Target, a bacterial DUF2147 domain-containing protein: MRNLATLLALIFTTALSAQDITGRWVTIDDNTGKRRSVVEITLKNGKASGRIVEIFDKSKVNNTCEVCTDDRKGKRVLGMEIIRDMEKDGDEWEDGTILDPDNGKVYDCKLWVENGRLMVRGYVAFFFRTQTWVRE

Starting design, a 67-residue minibinder: QRPPIEPEEEGAKEFMEALENGDEEAVMKMLEEILEKLGDGEDDEDFEEIFKMLMEMLKEYLEKKQQ

Backbone model:
Amino acid sequence: MRNLATLLALIFTTALSAQDITGRWVTIDDNTGKRRSVVEITLKNGKASGRIVEIFDKSKVNNTCEVCTDDRKGKRVLGMEIIRDMEKDGDEWEDGTILDPDNGKVYDCKLWVENGRLMVRGYVAFFFRTQTWVRE
Amino acid sequence: QRPPIEPEEEGAKEFMEALENGDEEAVMKMLEEILEKLGDGEDDEDFEEIFKMLMEMLKEYLEKKQQ
């Protein structure tokens, strides 16, 4: 019974983590409707961050964010941490930011999983836009 | 294909209340935040979309005031 309870606890905790925002997500280019990149979301010290781990247009894999205005200026977009400091609040992650490397703008961000898809909401004041990313 | 910009219900209500109360400082602070995030890009689709929504909110306020 103790070994079974320990095994069940391990299975339950891993399953819970796999059902949240972590993992690899395919993003869509708003202008073309085509797959743009893969973003990997990971947890560190209870906060979530996201990095671009693949860019589908291979002519852009060496692009840098010259329009960025913070510590990411001039850095390669491939490998860039575009989602930062997300904190869990109930079923949602909030209080962090998302960067759009095409325009260098940083938005307040909210993330949640809905029907197996990652909902990515970026804010300008009280206005928002919600993108949908699909698990890889 | 591009997801639309939407106003958050509570934030839009606060903005409309600031307009109705004549709270110029609150209205200007909200507008300054929008401009800071969007910049002054002429080709920024988000700026144009948000600006249109702000004009619709102002129109709604003015229509109420004429009653």
């Amino acid at each position: 019974m103790r070994n079974l309870a320990t095994l069940l606890a391990l299975i339950f905790t891993t399953a819970l983590s796999a059902q949240d925002i972590t993992g690899r997500w395919v993003t869509i280019d708003d202008n073309t409707g085509k797959r743009r990149s893969v973003v990997e979301i990971t947890l560190k010290n209870g906060k979530a961050s996201g990095r671009i781990v693949e860019i589908f247009d291979k002519s852009k894999v060496n692009n840098t964010c010259e329009v960025c205005t913070d510590d990411r200026k001039g850095k390669r977009v491939l490998g860039m941490e575009i989602i930062r400091d997300m904190e869990k609040d109930g079923d949602e992650w909030e209080d962090g930011t998302i960067l759009d490397p095409d325009n260098g703008k940083v938005y307040d961000c909210k993330l949640w999983v809905e029907n197996g898809r990652l909902m990515v909401r970026g804010y300008v004041a009280f206005f928002f836009r919600t993108q949908t990313w699909v698990r890889e | 294909q591009r997801p639309p910009i939407e106003p958050e219900e509570e934030g839009a209500k606060e903005f409309m209340e600031a307009l109705e109360n004549g709270d110029e400082e609150a209205v200007m602070k909200m507008l300054e935040e929008i401009l800071e995030k969007l910049g002054d890009g002429e080709d920024d689709e988000d700026f144009e979309e948000i600006f249109k929504m702000l004009m619709e909110m102002l129109k709604e306020y003015l229509e109420k005031k004429q009653q």

The site centred on target residues Y123 to Q131, where strands flank a short loop bearing A125 and F126. The hydrophobic run from V124 to F128 was bordered by the positive charges of K105 and R129, with D30 and N31 on a nearby loop. The binder's N-terminal loop lay along this stretch and hydrogen-bonded to its backbone, while three helices supplied further side-chain contacts. All structures and binding effects described here come from calculation, not experiment.

## Mutant 1: E6Q+F15Y+D46N

In the starting binder, loop residue E6 paired its backbone with target F128, F15 in helix 1 rested on target F126, and D46 in helix 3 formed a salt bridge with target R129. With all three replaced, predicted binding was essentially unchanged, and the starting design remained the parent sequence. Q6 and Y15 kept the old contacts and N46 hydrogen-bonded to R129, although binder K37 lost its bond to the backbone of target V106. A neutral partner for R129 seemed tolerable at position 46.

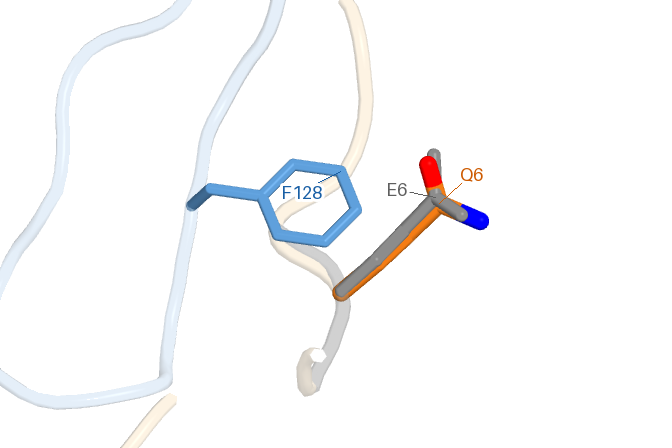
E6Q beside target F128, with the old side chain in gray, the new one in orange and the target in blue. Throughout, dashed lines are the polar contacts of just the one model drawn; some don't hold up in repeat predictions, and the text doesn't count them.

## Mutant 2: E33D+I34V

Both substitutions shortened side chains in helix 2, where E33 had touched target A125 and I34 had touched target A125 and F127. Predicted binding stayed about the same, and the pair was not kept. D33 only grazed A125, V34 no longer reached F127, and binder K37 again lost its backbone bond. These contacts apparently contributed little.

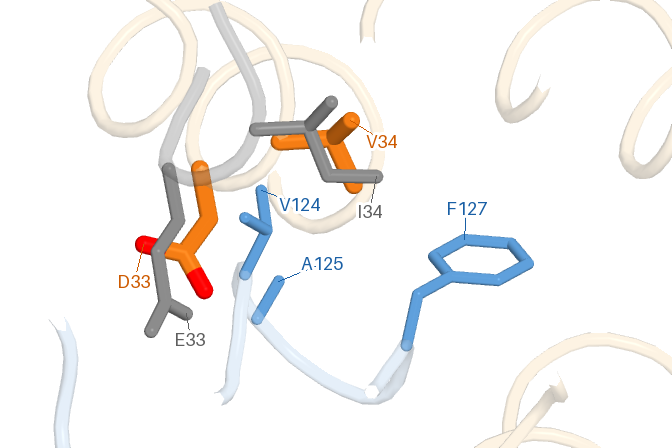
I34V and E33D near target V124, A125 and F127.

## Mutant 3: Q1H+R2S

At the binder's N-terminus, Q1 had brushed target G33, and R2 had lain against target R129 despite their like charges. Predicted binding was reduced. H1 made a backbone hydrogen bond with target D30, and binder K37 switched to a salt bridge with target D108, but S2 scarcely reached D30 or R129. The lost packing of a long side chain may have outweighed any relief from repulsion.

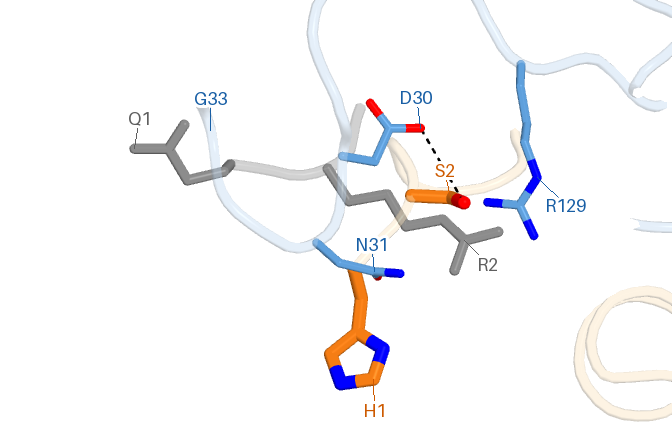
R2S and Q1H near target D30, N31, G33 and R129.

## Mutant 4: I5L+A12G+D46E

Loop residue I5 had packed against target F127 and R129, A12 in helix 1 against target F126, and D46 had paired with R129. The mutant showed reduced predicted binding. Yet L5 added contact with target F128, and E46 bridged target K105 and R129 while hydrogen-bonding to target Y107. G12 all but lost F126. Glycine removes a methyl group and tends to destabilize helices, which could have offset the gains, though its effect was not isolated.

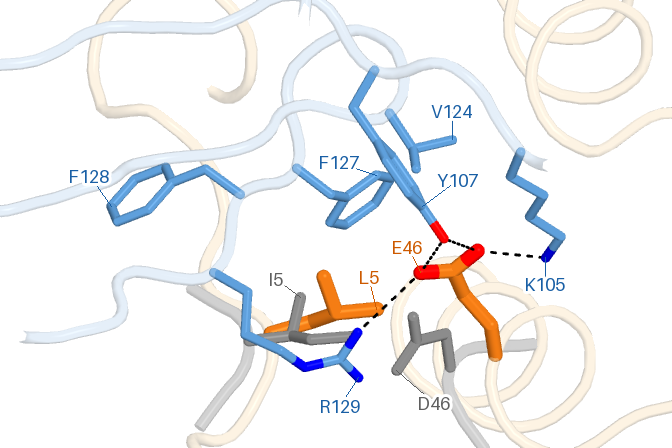
D46E and I5L among target K105, Y107, V124, F127, F128 and R129.

## Mutant 5: R2K+E24D

R2 had rested on target R129, whereas E24 in helix 2 had no persistent contact with the target. Predicted binding improved, and this mutant became the parent sequence. K2 stayed against R129 and also packed on target D30, while D24 remained out of contact. Lysine may fit better between an acidic and a basic neighbour, although an indirect contribution from E24D could not be excluded.

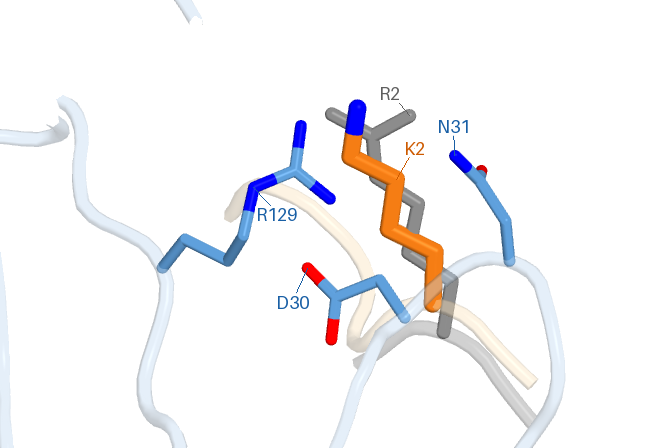
R2K near target D30, N31 and R129.

## Mutant 6: K2L+E6R

The new parent's K2 touched target D30 and R129, and its E6 lay along target F128. Replacing both reduced predicted binding sharply. L2 and R6 retained the packing and backbone pairing, so the contacts did not explain the loss. Charge offered a possible reason: leucine cannot complement D30, and arginine brought a positive charge toward an already basic site.

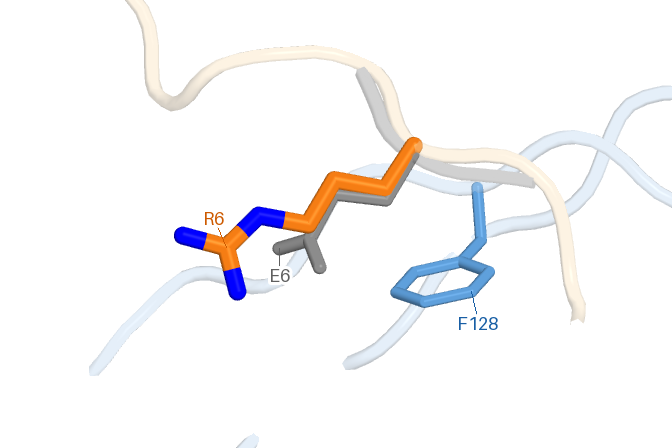
E6R beside target F128.

## Mutant 7: P3H+I5M

In the binder's N-terminal loop, P3 had hydrogen-bonded through its backbone to target R129 and packed on R129, T130 and Q131, while I5 touched target F127 and R129. There was no appreciable change in predicted binding, and the parent stood. H3 added hydrogen bonds to target D30 and T130, M5 reached target F128, and binder D46 engaged target K105 and Y107. Binder K2, however, lost its contacts, so the gains and losses may have cancelled.

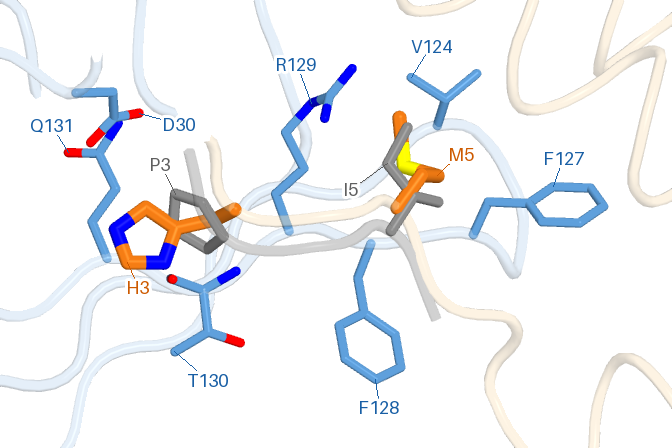
P3H and I5M near target D30, V124 and F127 through Q131.

## Mutant 8: E6Y+L38Y

Tyrosine replaced E6, the partner of target F128, and L38 in helix 2, which in this parent only skimmed target K105 and V124. Predicted binding was much as before, and neither substitution was retained. Y38 settled on V124, and Y6 preserved the backbone pairing. That bond had survived every replacement at position 6, as expected of an interaction made by the main chain.

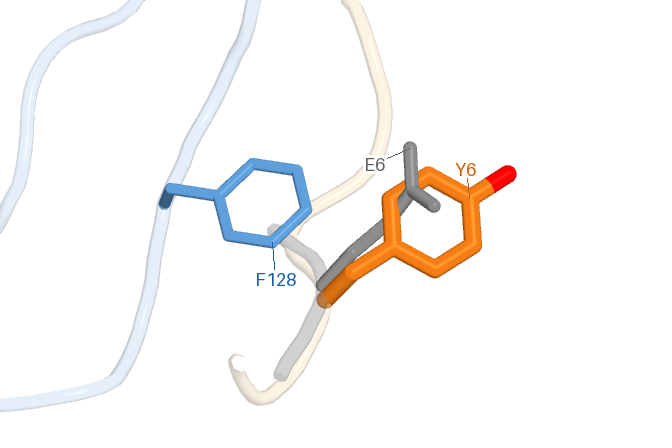
E6Y beside target F128.

## Mutant 9: E8T+I34V

Loop residue E8 had paired its backbone with target F126 and packed on F126 and F128; I34 had touched target A125 and F127. This combination improved predicted binding and became the parent sequence. T8 kept the old contacts and added target Y123, while V34 held both of its partners. Binder E49 gained a salt bridge to target R129, though binder A12 and M57 left F126.

Threonine favors extended backbones and offers a methyl group to aromatic rings. Since I34V had brought no gain in mutant 2, E8T was the likelier cause, but it was never tested alone.

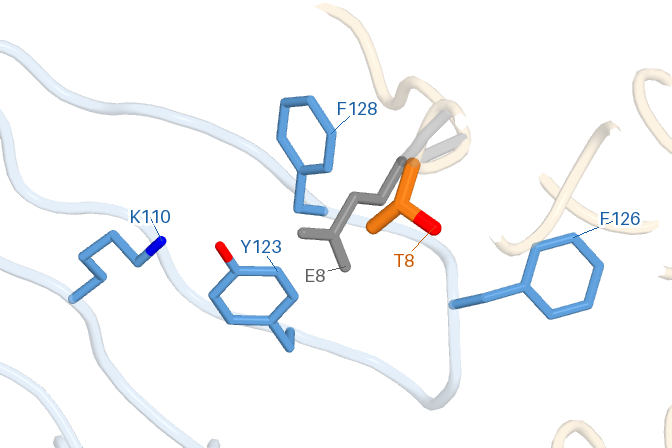
E8T among target K110, Y123, F126 and F128.

## Mutant 10: G39D+E49Y

G39, in the loop after helix 2, had made no lasting target contact, and E49 in helix 3 had formed a salt bridge with target R129. Predicted binding was reduced. D39 paired with target K105, but Y49 gave up R129 for a glancing contact with target F127. Binder I5 also slipped off R129, and T8 off target Y123 and F126. The new ion pair apparently did not compensate for the old one and the loosened loop.

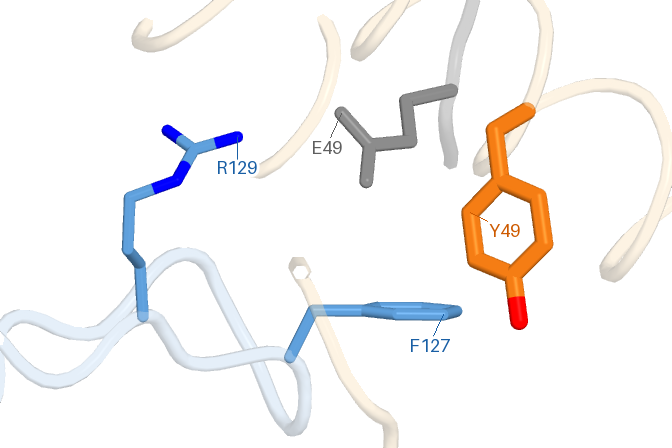
E49Y near target F127 and R129.

## Mutant 11: P7N+V34Q+I50M

All three original residues bordered target F127. P7 in the loop also touched target F126, V34 touched target A125, and I50 in helix 3 touched target V124. A large reduction in predicted binding followed. The complex could not be modelled reliably, so no new contacts could be assigned. Polar amides plausibly suited this hydrophobic patch poorly, and losing the rigid proline or branched isoleucine may have added to the cost.

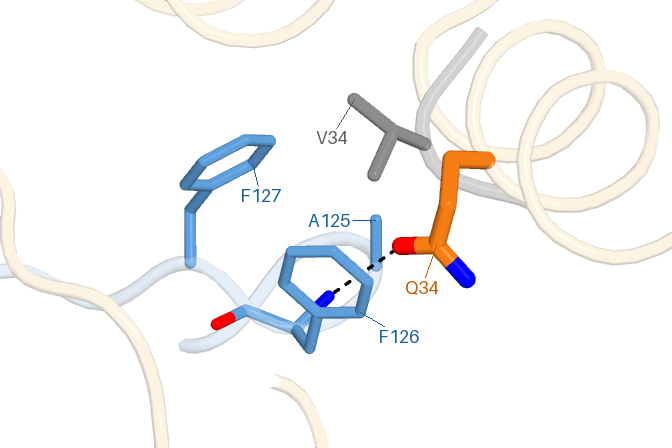
V34Q near target A125, F126 and F127.

## Mutant 12: G41D+M53L+L54I

G41 lay in a loop without steady target contact, while M53 and L54 in helix 3 both packed on target F127. Predicted binding was improved, and all three substitutions passed into the parent sequence. L53 and I54 stayed on F127, binder M57 regained target F126, and D41 came just within reach of target K105. A snugger fit around the rings or added negative charge near K105 could have been responsible.

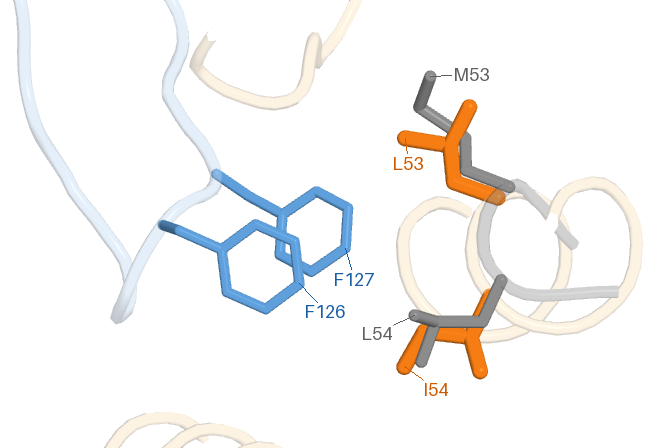
L54I and M53L near target F126 and F127.

## Mutant 13: I50L+I54L

I50 had packed on target V124 and F127, and I54 on F127. Exchanging both for leucine greatly reduced predicted binding. The leucines touched the same residues, so the loss was not evident from the contacts. Because these side chains are isomers, the result suggested that the position of the branch mattered around F127, beyond hydrophobicity alone.

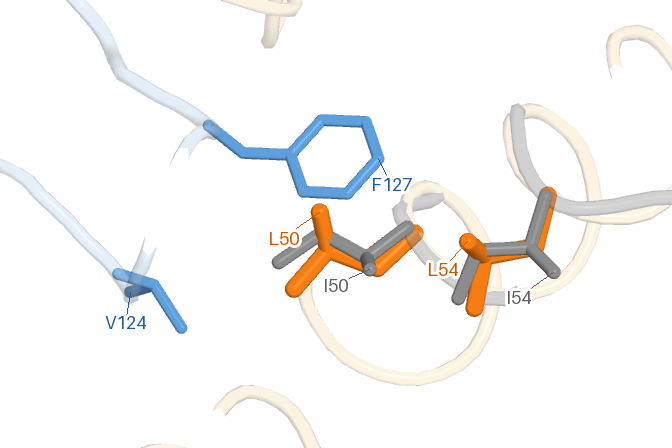
I50L and I54L against target V124 and F127.

## Mutant 14: F15Y+M30F

Binder F15 in helix 1 and M30 in helix 2 both lay against target F126. Here predicted binding was strongly reduced. Y15 and F30 still touched the ring, but binder T8 lost a hydrogen bond to the F126 backbone, and binder V34 lost target A125 and F126. F15Y had been tolerated in mutant 1, so the bulkier F30, alone or together with Y15, may have crowded the pocket.

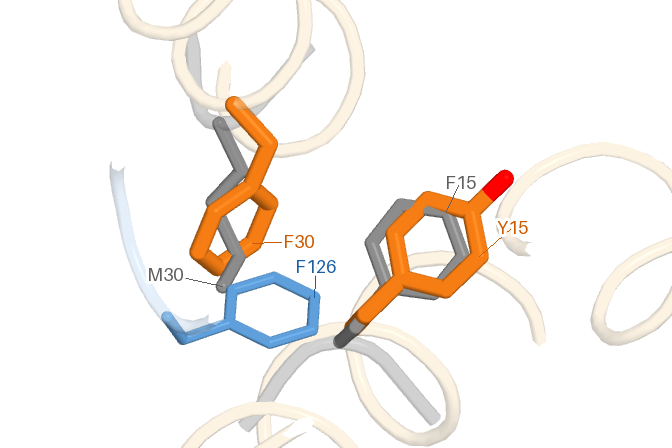
F15Y and M30F around target F126.

## Mutant 15: P3N+L38R+I50W

P3 had packed along target R129 to Q131, L38 had touched target V124 and bonded through its backbone to target K105, and I50 had contacted V124 and target F127. Predicted binding was reduced by a wide margin. N3 formed hydrogen bonds but lost the proline's packing, R38 hardly touched K105, and W50 kept only F127, from which binder M57 withdrew. Loss of cover over V124 and a positive charge near K105 were both plausible causes.

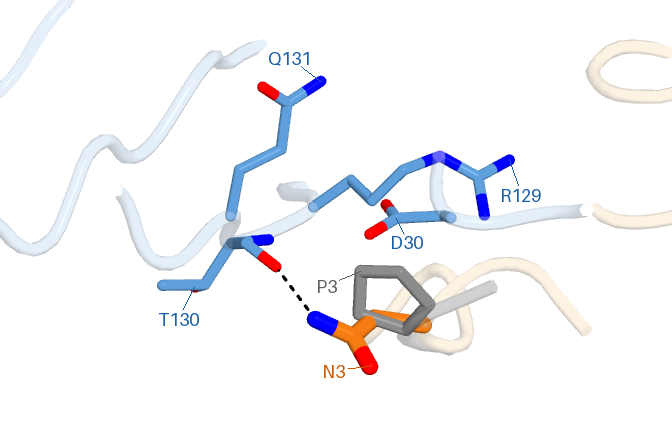
P3N near target D30, R129, T130 and Q131.

## Mutant 16: Q1H+K13R+F47A

Q1 had lightly touched target D30; K13 in helix 1 and F47 in helix 3 had no regular target contact. Predicted binding was effectively unchanged, and the parent was retained. H1 remained marginal and R13 and A47 stayed off the interface, although binder V34 lost target F126. The tolerance of Q1H here pointed to R2S as the likelier liability in mutant 3.

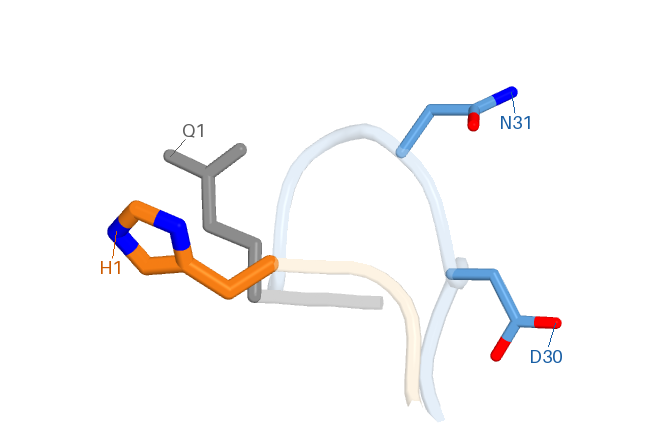
Q1H near target D30 and N31.

## Mutant 17: E33A+K59A

E33 had packed on target A125, whereas K59 in helix 3 had no sustained contact. The two alanines left predicted binding about the same and were not adopted. A33 only brushed A125, and binder T8 lost a hydrogen bond to the backbone of target F126. As in mutant 2, a long side chain at position 33 appeared dispensable.

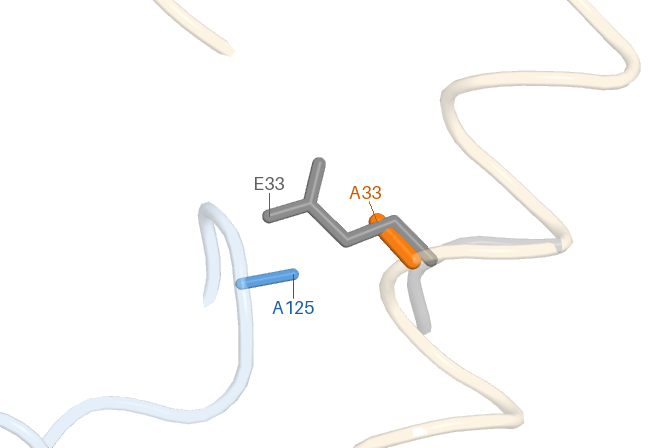
E33A beside target A125.

## The resulting design

Mutant 12 was the best design overall, carrying R2K+E8T+E24D+I34V+G41D+M53L+L54I. Its predicted binding was greatly improved over the start, and its interface was modelled with confidence.

Final sequence: QKPPIEPTEEGAKEFMEALENGDDEAVMKMLEEVLEKLGDDEDDEDFEEIFKLIMEMLKEYLEKKQQ

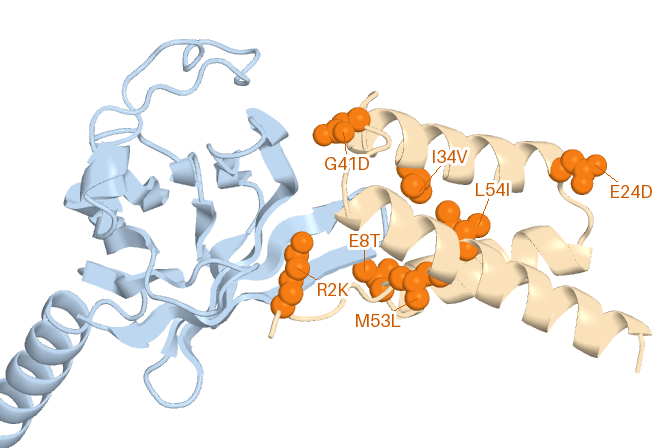
The final complex, with the target in pale blue, the binder in pale orange and side chains that differ from the start as orange spheres.

The predictions favored a closely fitted hydrophobic enclosure for target V124 to F127. Binder F15 and M30 covered F126, I50, L53 and I54 covered F127, and P7, V34 and M57 touched both rings. Shape appeared to matter: every mutant that replaced I50 had much lower predicted binding, though each also carried other substitutions.

Beside this core, the predictions favored an extended loop with backbone bonds from binder positions 3, 6 and 8 to target R129, F128 and F126, threonine at position 8, and lysine at position 2 beside target D30. Acidic side chains suited the rim, where binder D44 met target K105 and binder D46 and E49 met target R129. Positions 1 and 33 were permissive.

The changes to avoid, as inferred from combined substitutions, were polar residues at binder positions 7 and 34, extra bulk at 30 or 50, glycine at 12, serine or leucine at 2, arginine at 6 or 38, and loss of the acid at 49. Added polar contacts did not by themselves improve predicted binding when existing packing was lost.